A glutamate in a loop of the target lay at the heart of this site, with much of the nanobody's CDR3 gathered around it. The target was a GyrI-like small molecule binding domain-containing protein from Streptomyces. Nothing was measured: all structures and outcomes described here were computed predictions.

The target sequence was: MRYRIVEKEEFRVVGRKARVPLVHEGGNPAIAGFVRGIGPETLGRITALSDQGPAGIVGVSDRLDPSRAEGTELDYHHGVVTCAEAPEDMDVLAVPAGI

The starting nanobody was: QVQLVESGGGLVQAGGSLRLSCAASGFTSRIRITHWYRQAPGKEREWVAAINLVLSSTHYADSVKGRFTISRDNAKNTVYLQMNSLKPEDTAVYYCNVLSDSSRSPSNIYWGQGTQVTVSA

Predicted structure:
């Protein structure tokens, strides 16, 4: 996925989130386990919300430790970019415009 | 005042068809997505289908894929659920659910009161 952090306004990622450890190399077992646990019904409901670019499921990390050291924790969001109101059972990541 | 009114439910034999309607009125913000859910007695509400009204994409639960079709009529502000090859396990109260633009207003998630579908063997 490619995007630019420029004049873009705030965008929202709606889906599910988990607090996971940062892993520098290879797959992240905590993320893999989390994603497996979402289930096909909930994943279909998340996918149906996609209405902005980029289309489809995105994985977004937030609240990283400034050190970026392996094993430090972060919020992993598995969701879609949407302007729709989030269902009550889902998590929202609002990404502010700019830095 | 926002209203969602479901209609088209009824009694039908297995193998038959019904078409449900969800008519929306009174919305002051854009409707982004309409879902159909169903709930059988003593069971939790189950997601059935969704139509993304921005992209016109359609999405279905596995249990209904190939038998049910969700569609829209923008002129009537109505979403339909065409249900074919009905089975007794499709018996439930069917609800439409609308998500409008996210905002700071008191509510952007709306539910209808439901329409009964009964499928006899």
């Amino acid at each position: 996925m490619r995007y630019r952090i420029v004049e873009k306004e705030e965008f929202r990622v709606v889906g599910r989130k988990a607090r996971v450890p940062l892993v520098h190399e290879g797959g992240n077992p905590a993320i893999a386990g989390f994603v497996r646990g979402i289930g096909p019904e909930t994943l279909g409901r998340i996918t149906a919300l996609s209405d902005q670019g980029p289309a489809g499921i995105v994985g977004v990390s937030d609240r990283l430790d400034p050190s970026r050291a392996e094993g430090t924790e972060l919020d992993y969001h598995h969701g879609v970019v949407t302007c729709a109101e989030a269902p009550e059972d889902m998590d929202v990541l609002a990404v502010p415009a700019g830095i | 005042q926002v209203q969602l009114v479901e209609s088209g439910g009824g009694l039908v034999q297995a193998g038959g068809s019904l078409r449900l309607s969800c008519a929306a009125s009174g919305f002051t913000s854009r409707i982004r997505i309409t879902h159909w859910y169903r709930q059988a007695p003593g069971k939790e509400r189950e997601w059935v289908a969704a139509i993304n009204l921005v992209l016109s994409s359609t999405h279905y639960a596995d249990s209904v894929k190939g038998r049910f079709t969700i569609s829209r009529d923008n002129a009537k502000n109505t979403v339909y659920l065409q249900m074919n090859s009905l089975k007794p396990e499709d018996t439930a109260v069917y609800y439409c659910n609308v998500l409008s633009d996210s905002s700071r207003s008191p509510s952007n998630i709306y539910w209808g009161q439901g329409t009964q579908v009964t499928v006899s063997a």

Numbering ran sequentially along each chain, not by an antibody scheme. The glutamate was target E85, and CDR3 formed backbone hydrogen bonds with both it and target C83. Binder R32 in CDR1 made a salt bridge with target D51, CDR2 covered target T47, A48, S50 and D51, and framework residues Y37 and W47 met the target helix around R45. Each mutant was compared with the parent sequence, meaning the best design so far, and all substitutions were in the binder.

The first mutant was R32Y/S102G/S103N/I109L. R32 had paired with target D51, S102 had hydrogen-bonded to target R12 and C83, and S103 and I109 had bordered target E85. Computed against the parent sequence, the result was strongly negative for binding. No reliable complex emerged. Losing the salt bridge may have contributed, although no substitution was isolated.

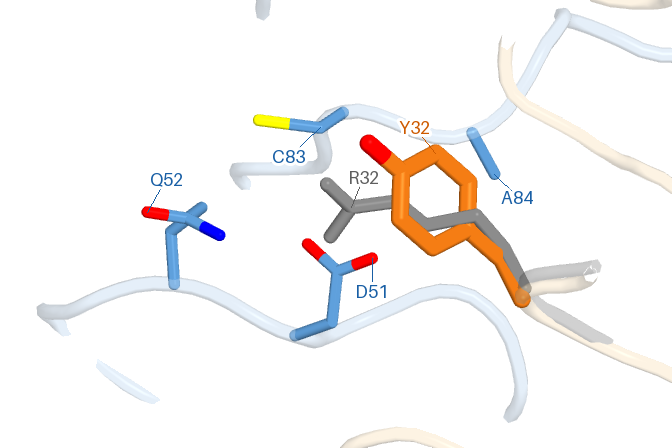
R32Y is overlaid on the earlier pose, with the old side chain gray, the new one orange and target D51, Q52, C83 and A84 blue. Throughout, dashed lines are the polar contacts of just the one model drawn; only those that persist from model to model count as bonds in the text.

S100D/D101S/S102A/I109S changed CDR3 residues lying along target C83 and E85. Incorporating them was predicted to reduce affinity sharply. The binder's placement became uncertain, possibly in part because aspartate at position 100 put a negative charge beside target E85.

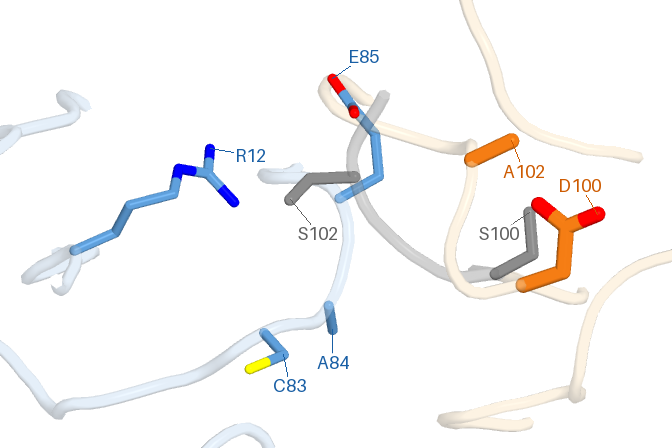
S102A and S100D are overlaid on the earlier pose near target R12, C83 and E85.

In S100L/S103Q, the first serine had shared a backbone hydrogen bond with target E85, which the second had only grazed. Engineered into the parent sequence, the pair greatly loosened modelled binding. No dependable arrangement was found, and the old contacts did not explain why.

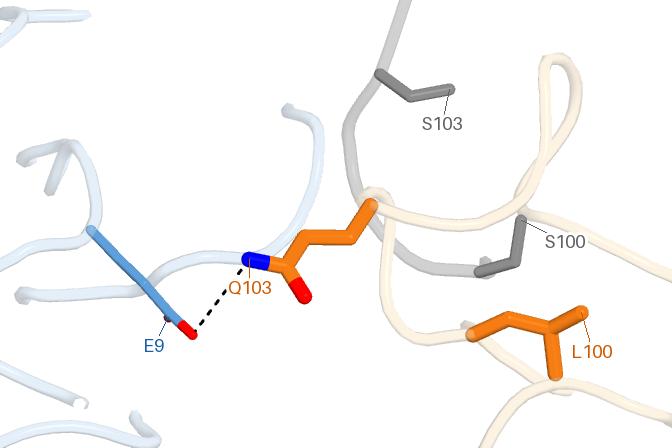
S100L and S103Q are shown with target E9.

N52Y/L99A/S102G/I109P replaced an asparagine bonded to the backbone of target A48 and S50, along with CDR3 residues touching target P87, R12, C83 and E85. On this prediction, binding would be much weaker. The complex was poorly defined. Tyrosine may have been too large for the asparagine's place, and glycine and proline could have reshaped CDR3.

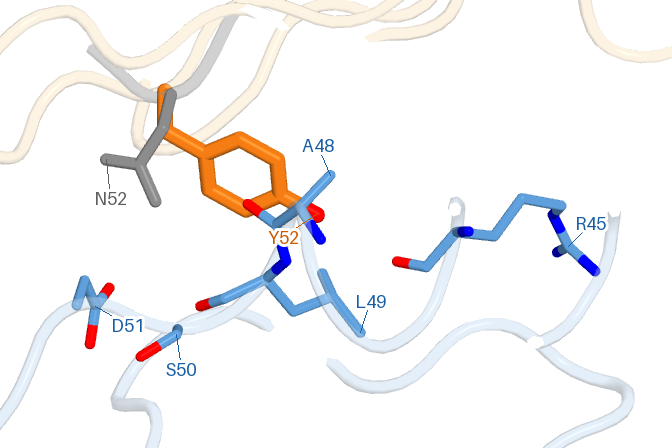
N52Y is overlaid on the earlier pose beside target A48, L49, S50 and D51.

V54I/S102A altered a valine resting on target D51 and the serine bonded to target R12 and C83. This mutant's predicted affinity sank far below that of the parent sequence. It had no trustworthy placement, a larger effect than the contacts could account for.

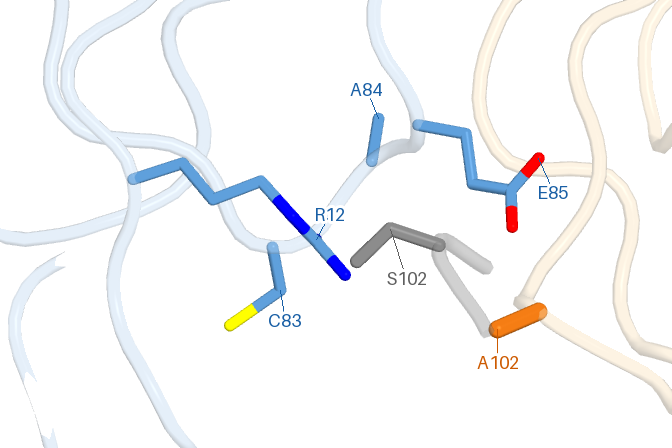
S102A is shown with target R12, C83, A84 and E85.

S103A/I109L involved two neighbours of target E85, the serine brushing it and the isoleucine lying against it. Once these were introduced, the nanobody became a far weaker binder in the model. Its position was unresolved, and the contacts offered no clear cause for such mild changes having this effect.

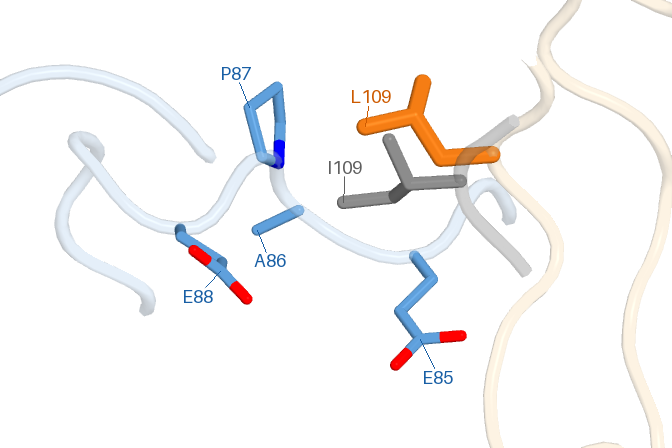
I109L is shown beside target E85 through E88.

D101Y/I109Y put tyrosines where the aspartate had skimmed target C83 and E85 and the isoleucine had leaned on E85. The computed effect on binding was strongly negative. No convincing complex formed, perhaps because two aromatic rings were hard to accommodate beside the target loop.

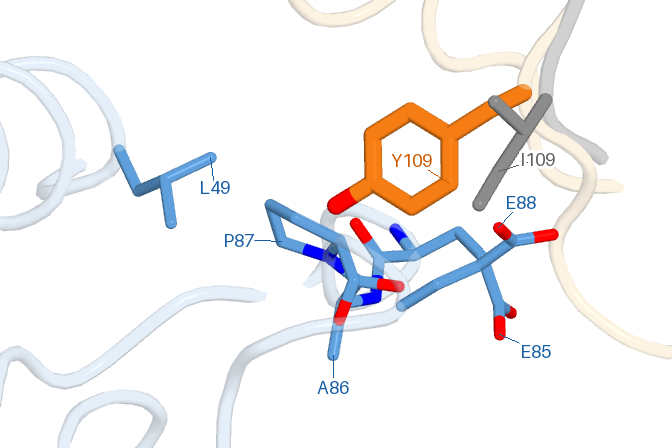
I109Y is overlaid on the earlier pose near target L49 and E85 through E88.

N52H/L55H/L99M/S100I spanned two loops: the CDR2 residues had contacted target A48, S50 and D51, and the CDR3 residues target P87 and E85. Incorporating the set was expected to reduce affinity greatly. The binder could not be placed reliably. Histidine may have failed to reproduce the hydrogen bonds of N52, among other possible causes.

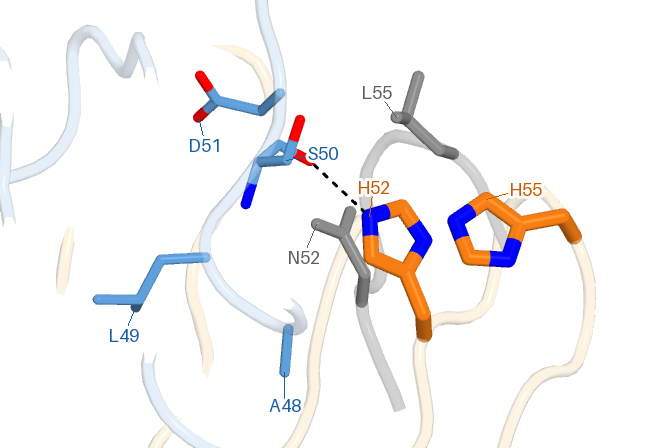
N52H and L55H are shown with target A48 through D51.

S100L/I109S changed the serine whose backbone paired with target E85 and the isoleucine lying against that glutamate. Built into the parent sequence, the pair tightened predicted binding and was carried forward. L100 kept the backbone pairing, added a bond from its backbone to the E85 side chain and nestled against that residue. S109 made no lasting contact, while binder I33 lost its packing with target A48, as did binder S102 and N108 with E85. Both substitutions had appeared in unfavorable mutants, so their value seemed to depend on their partners.

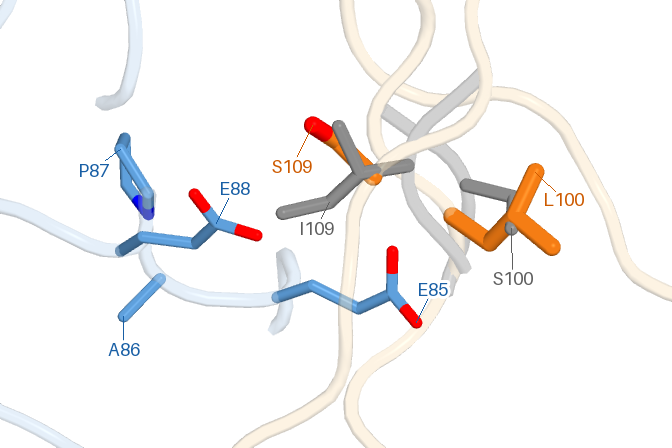
S100L and I109S are shown along target E85 through E88.

V54I/L55M exchanged two CDR2 residues that had rested on target D51. On this prediction, binding would be stronger, and both substitutions joined the parent sequence. I54 and M55 still touched D51. A slightly larger branched chain and a flexible methionine may have fitted it more closely, but no new contact explained the gain.

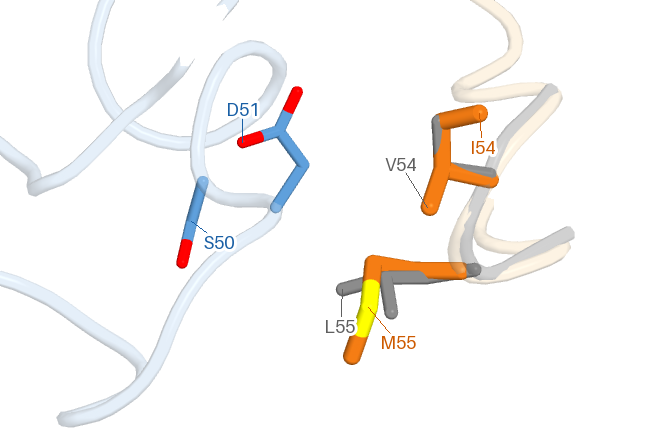
L55M and V54I are shown with target S50 and D51.

In I33P/S107L, the isoleucine had sat against target L49 and the serine had just reached target E85. The mutant's computed affinity fell far below that of the parent sequence. No credible binding mode remained. Proline might have distorted CDR1 and disturbed its hydrophobic contact, although S107L could also have contributed.

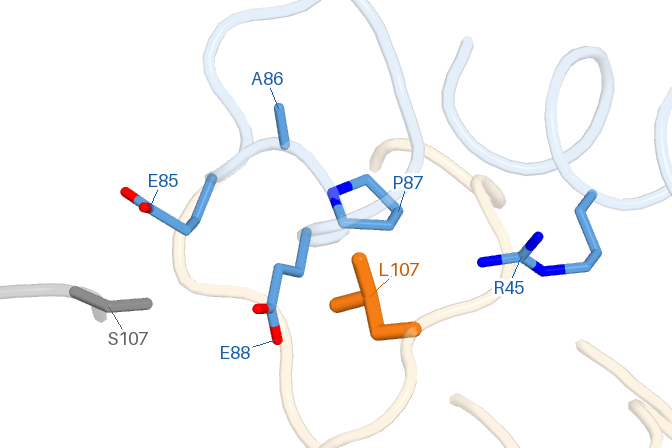
S107L is overlaid on the earlier pose near target R45 and E85 through E88.

L53F/S102A changed a leucine with no consistent target contact and the serine bonded to target R12 and C83. With both introduced, the modelled nanobody became neither an appreciably tighter nor a weaker binder, and the parent sequence was kept. F53 also found no steady partner. A102 lost the R12 contacts but retained the backbone bond to C83, suggesting that the serine hydroxyl was dispensable in this background.

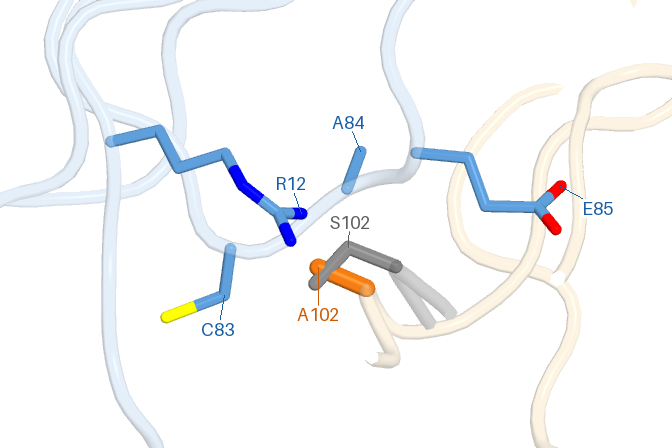
S102A is shown beside target R12 and C83 through E85.

R32P/N52Y/L100A/S102G replaced the salt-bridge partner of target D51, the asparagine bonded to target A48 and S50, and the residues paired with the backbone of target E85 and C83. Computed against the parent sequence, it was heavily negative for binding. The interface was left undefined, plausibly because all three CDRs were disturbed together.

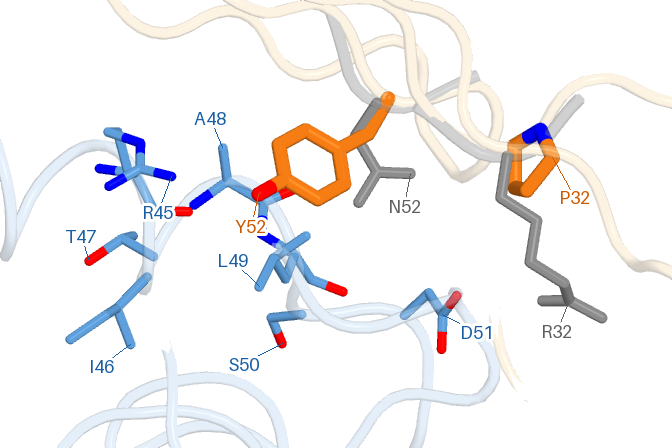
N52Y and R32P are overlaid on the earlier pose beside target R45 through D51.

I54K/S102M altered the isoleucine on target D51 and the serine at target R12 and C83. Incorporating the pair was predicted to reduce affinity. K54 touched D51 without forming a salt bridge. M102 kept the backbone bond and spread over target E10, R12, C83 and A84, while binder R32 lost contact with C83 and binder E46 no longer sat near the like-charged target E41. Methionine may have crowded R32 aside, though the lysine's effect could not be separated.

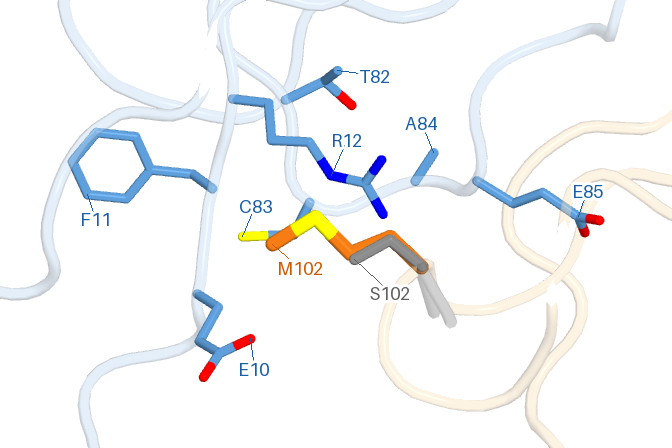
S102M is shown among target E10, R12, C83 and A84.

N52V/I54E/S102G/S107G changed CDR2 residues contacting target A48, S50 and D51, and CDR3 serines at target R12, C83 and E85. Engineered into the parent sequence, the set severely loosened predicted binding. No settled complex resulted. Likely contributors were valine's inability to form side-chain hydrogen bonds, repulsion between the new glutamate and target D51, and flexibility from the glycines.

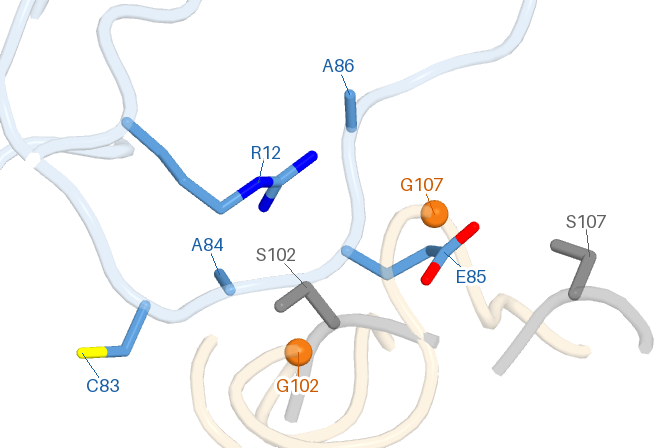
S102G and S107G are overlaid on the earlier pose near target R12, C83 and E85.

In S102A/S103Q/P106S/S109R, S102 had bonded to target R12 and C83, and the S103 backbone to target E85. P106 had lacked a regular contact, and S109 by then grazed E85. On this prediction, the set would make binding stronger, and it was carried forward. R109 formed a salt bridge with target E85, hydrogen-bonded to the backbone of target A86 and lay against target E88. A102 still touched R12 and paired with C83, while Q103 and S106 only brushed E85. A long cation on this acidic loop was the likeliest source of the gain, although it was not tested alone.

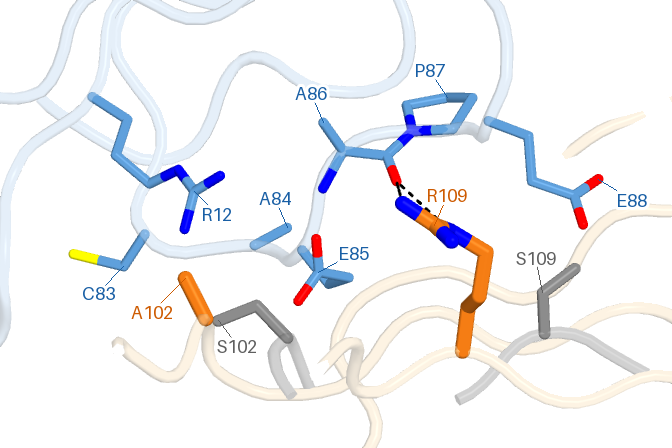
S102A and S109R are shown with target R12 and C83 through E88.

N52T/R109K replaced the asparagine bonded to target A48 and S50 and the arginine engaging target E85, A86 and E88. The mutant's expected affinity dropped far below that of the parent sequence. Its placement was unreliable. Threonine may have been too short to reach the target backbone, and lysine kept the charge without arginine's broad hydrogen-bonding group, so either could have been responsible.

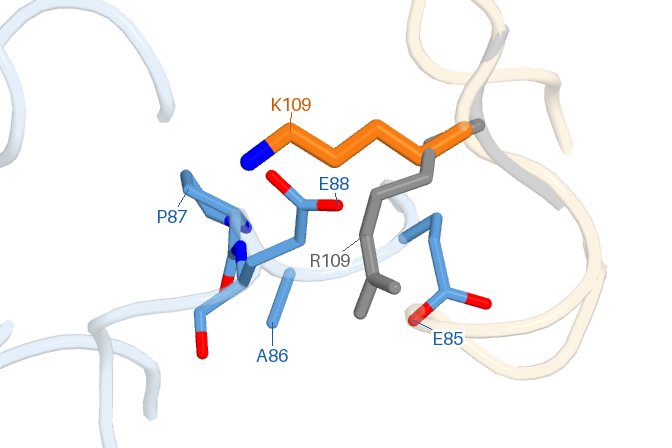
R109K is overlaid on the earlier pose beside target E85 through E88.

The best design carried V54I/L55M/S100L/S102A/S103Q/P106S/I109R relative to the start. It was predicted to bind far better than the starting nanobody, with a confidently modelled interface.

Its sequence was: QVQLVESGGGLVQAGGSLRLSCAASGFTSRIRITHWYRQAPGKEREWVAAINLIMSSTHYADSVKGRFTISRDNAKNTVYLQMNSLKPEDTAVYYCNVLLDAQRSSSNRYWGQGTQVTVSA

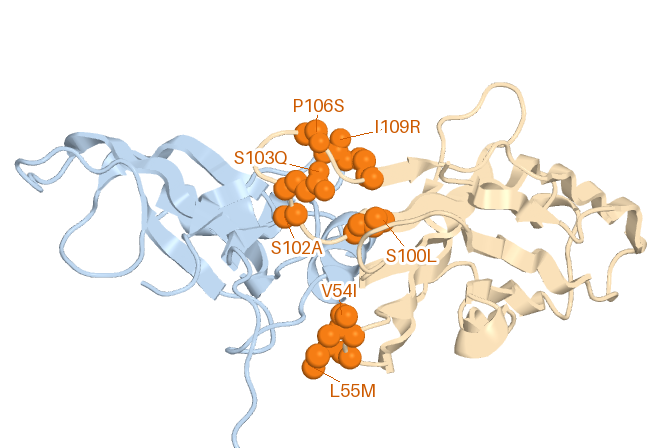
The final complex is shown with the target pale blue, the binder pale orange and the side chains that differ from the start as orange spheres.

The predictions favored a CDR3 that paired its backbone with target E85 and C83 through positions 100 and 102. Leucine suited position 100, alanine or serine suited 102, and arginine at 109 complemented the acidic loop, with binder L99 against target E85 and P87. Around target D51, they favored binder R32 as the charge partner, hydrophobic isoleucine and methionine at 54 and 55, and N52 bonded to the backbone of target A48 and S50. Binder I33, Y37, W47 and H59 covered the target helix, although the last three were never varied.

The predictions disfavored every mutant that replaced binder R32, N52 or L99, introduced a proline, put a charge at 54, or placed glycine or methionine at 102. All of these came with other substitutions, so they were cautions rather than isolated effects. Context also mattered: S100L/S103Q and V54I/S102A each fared very poorly in the starting nanobody, yet all four substitutions belonged to the combination that the predictions favored most.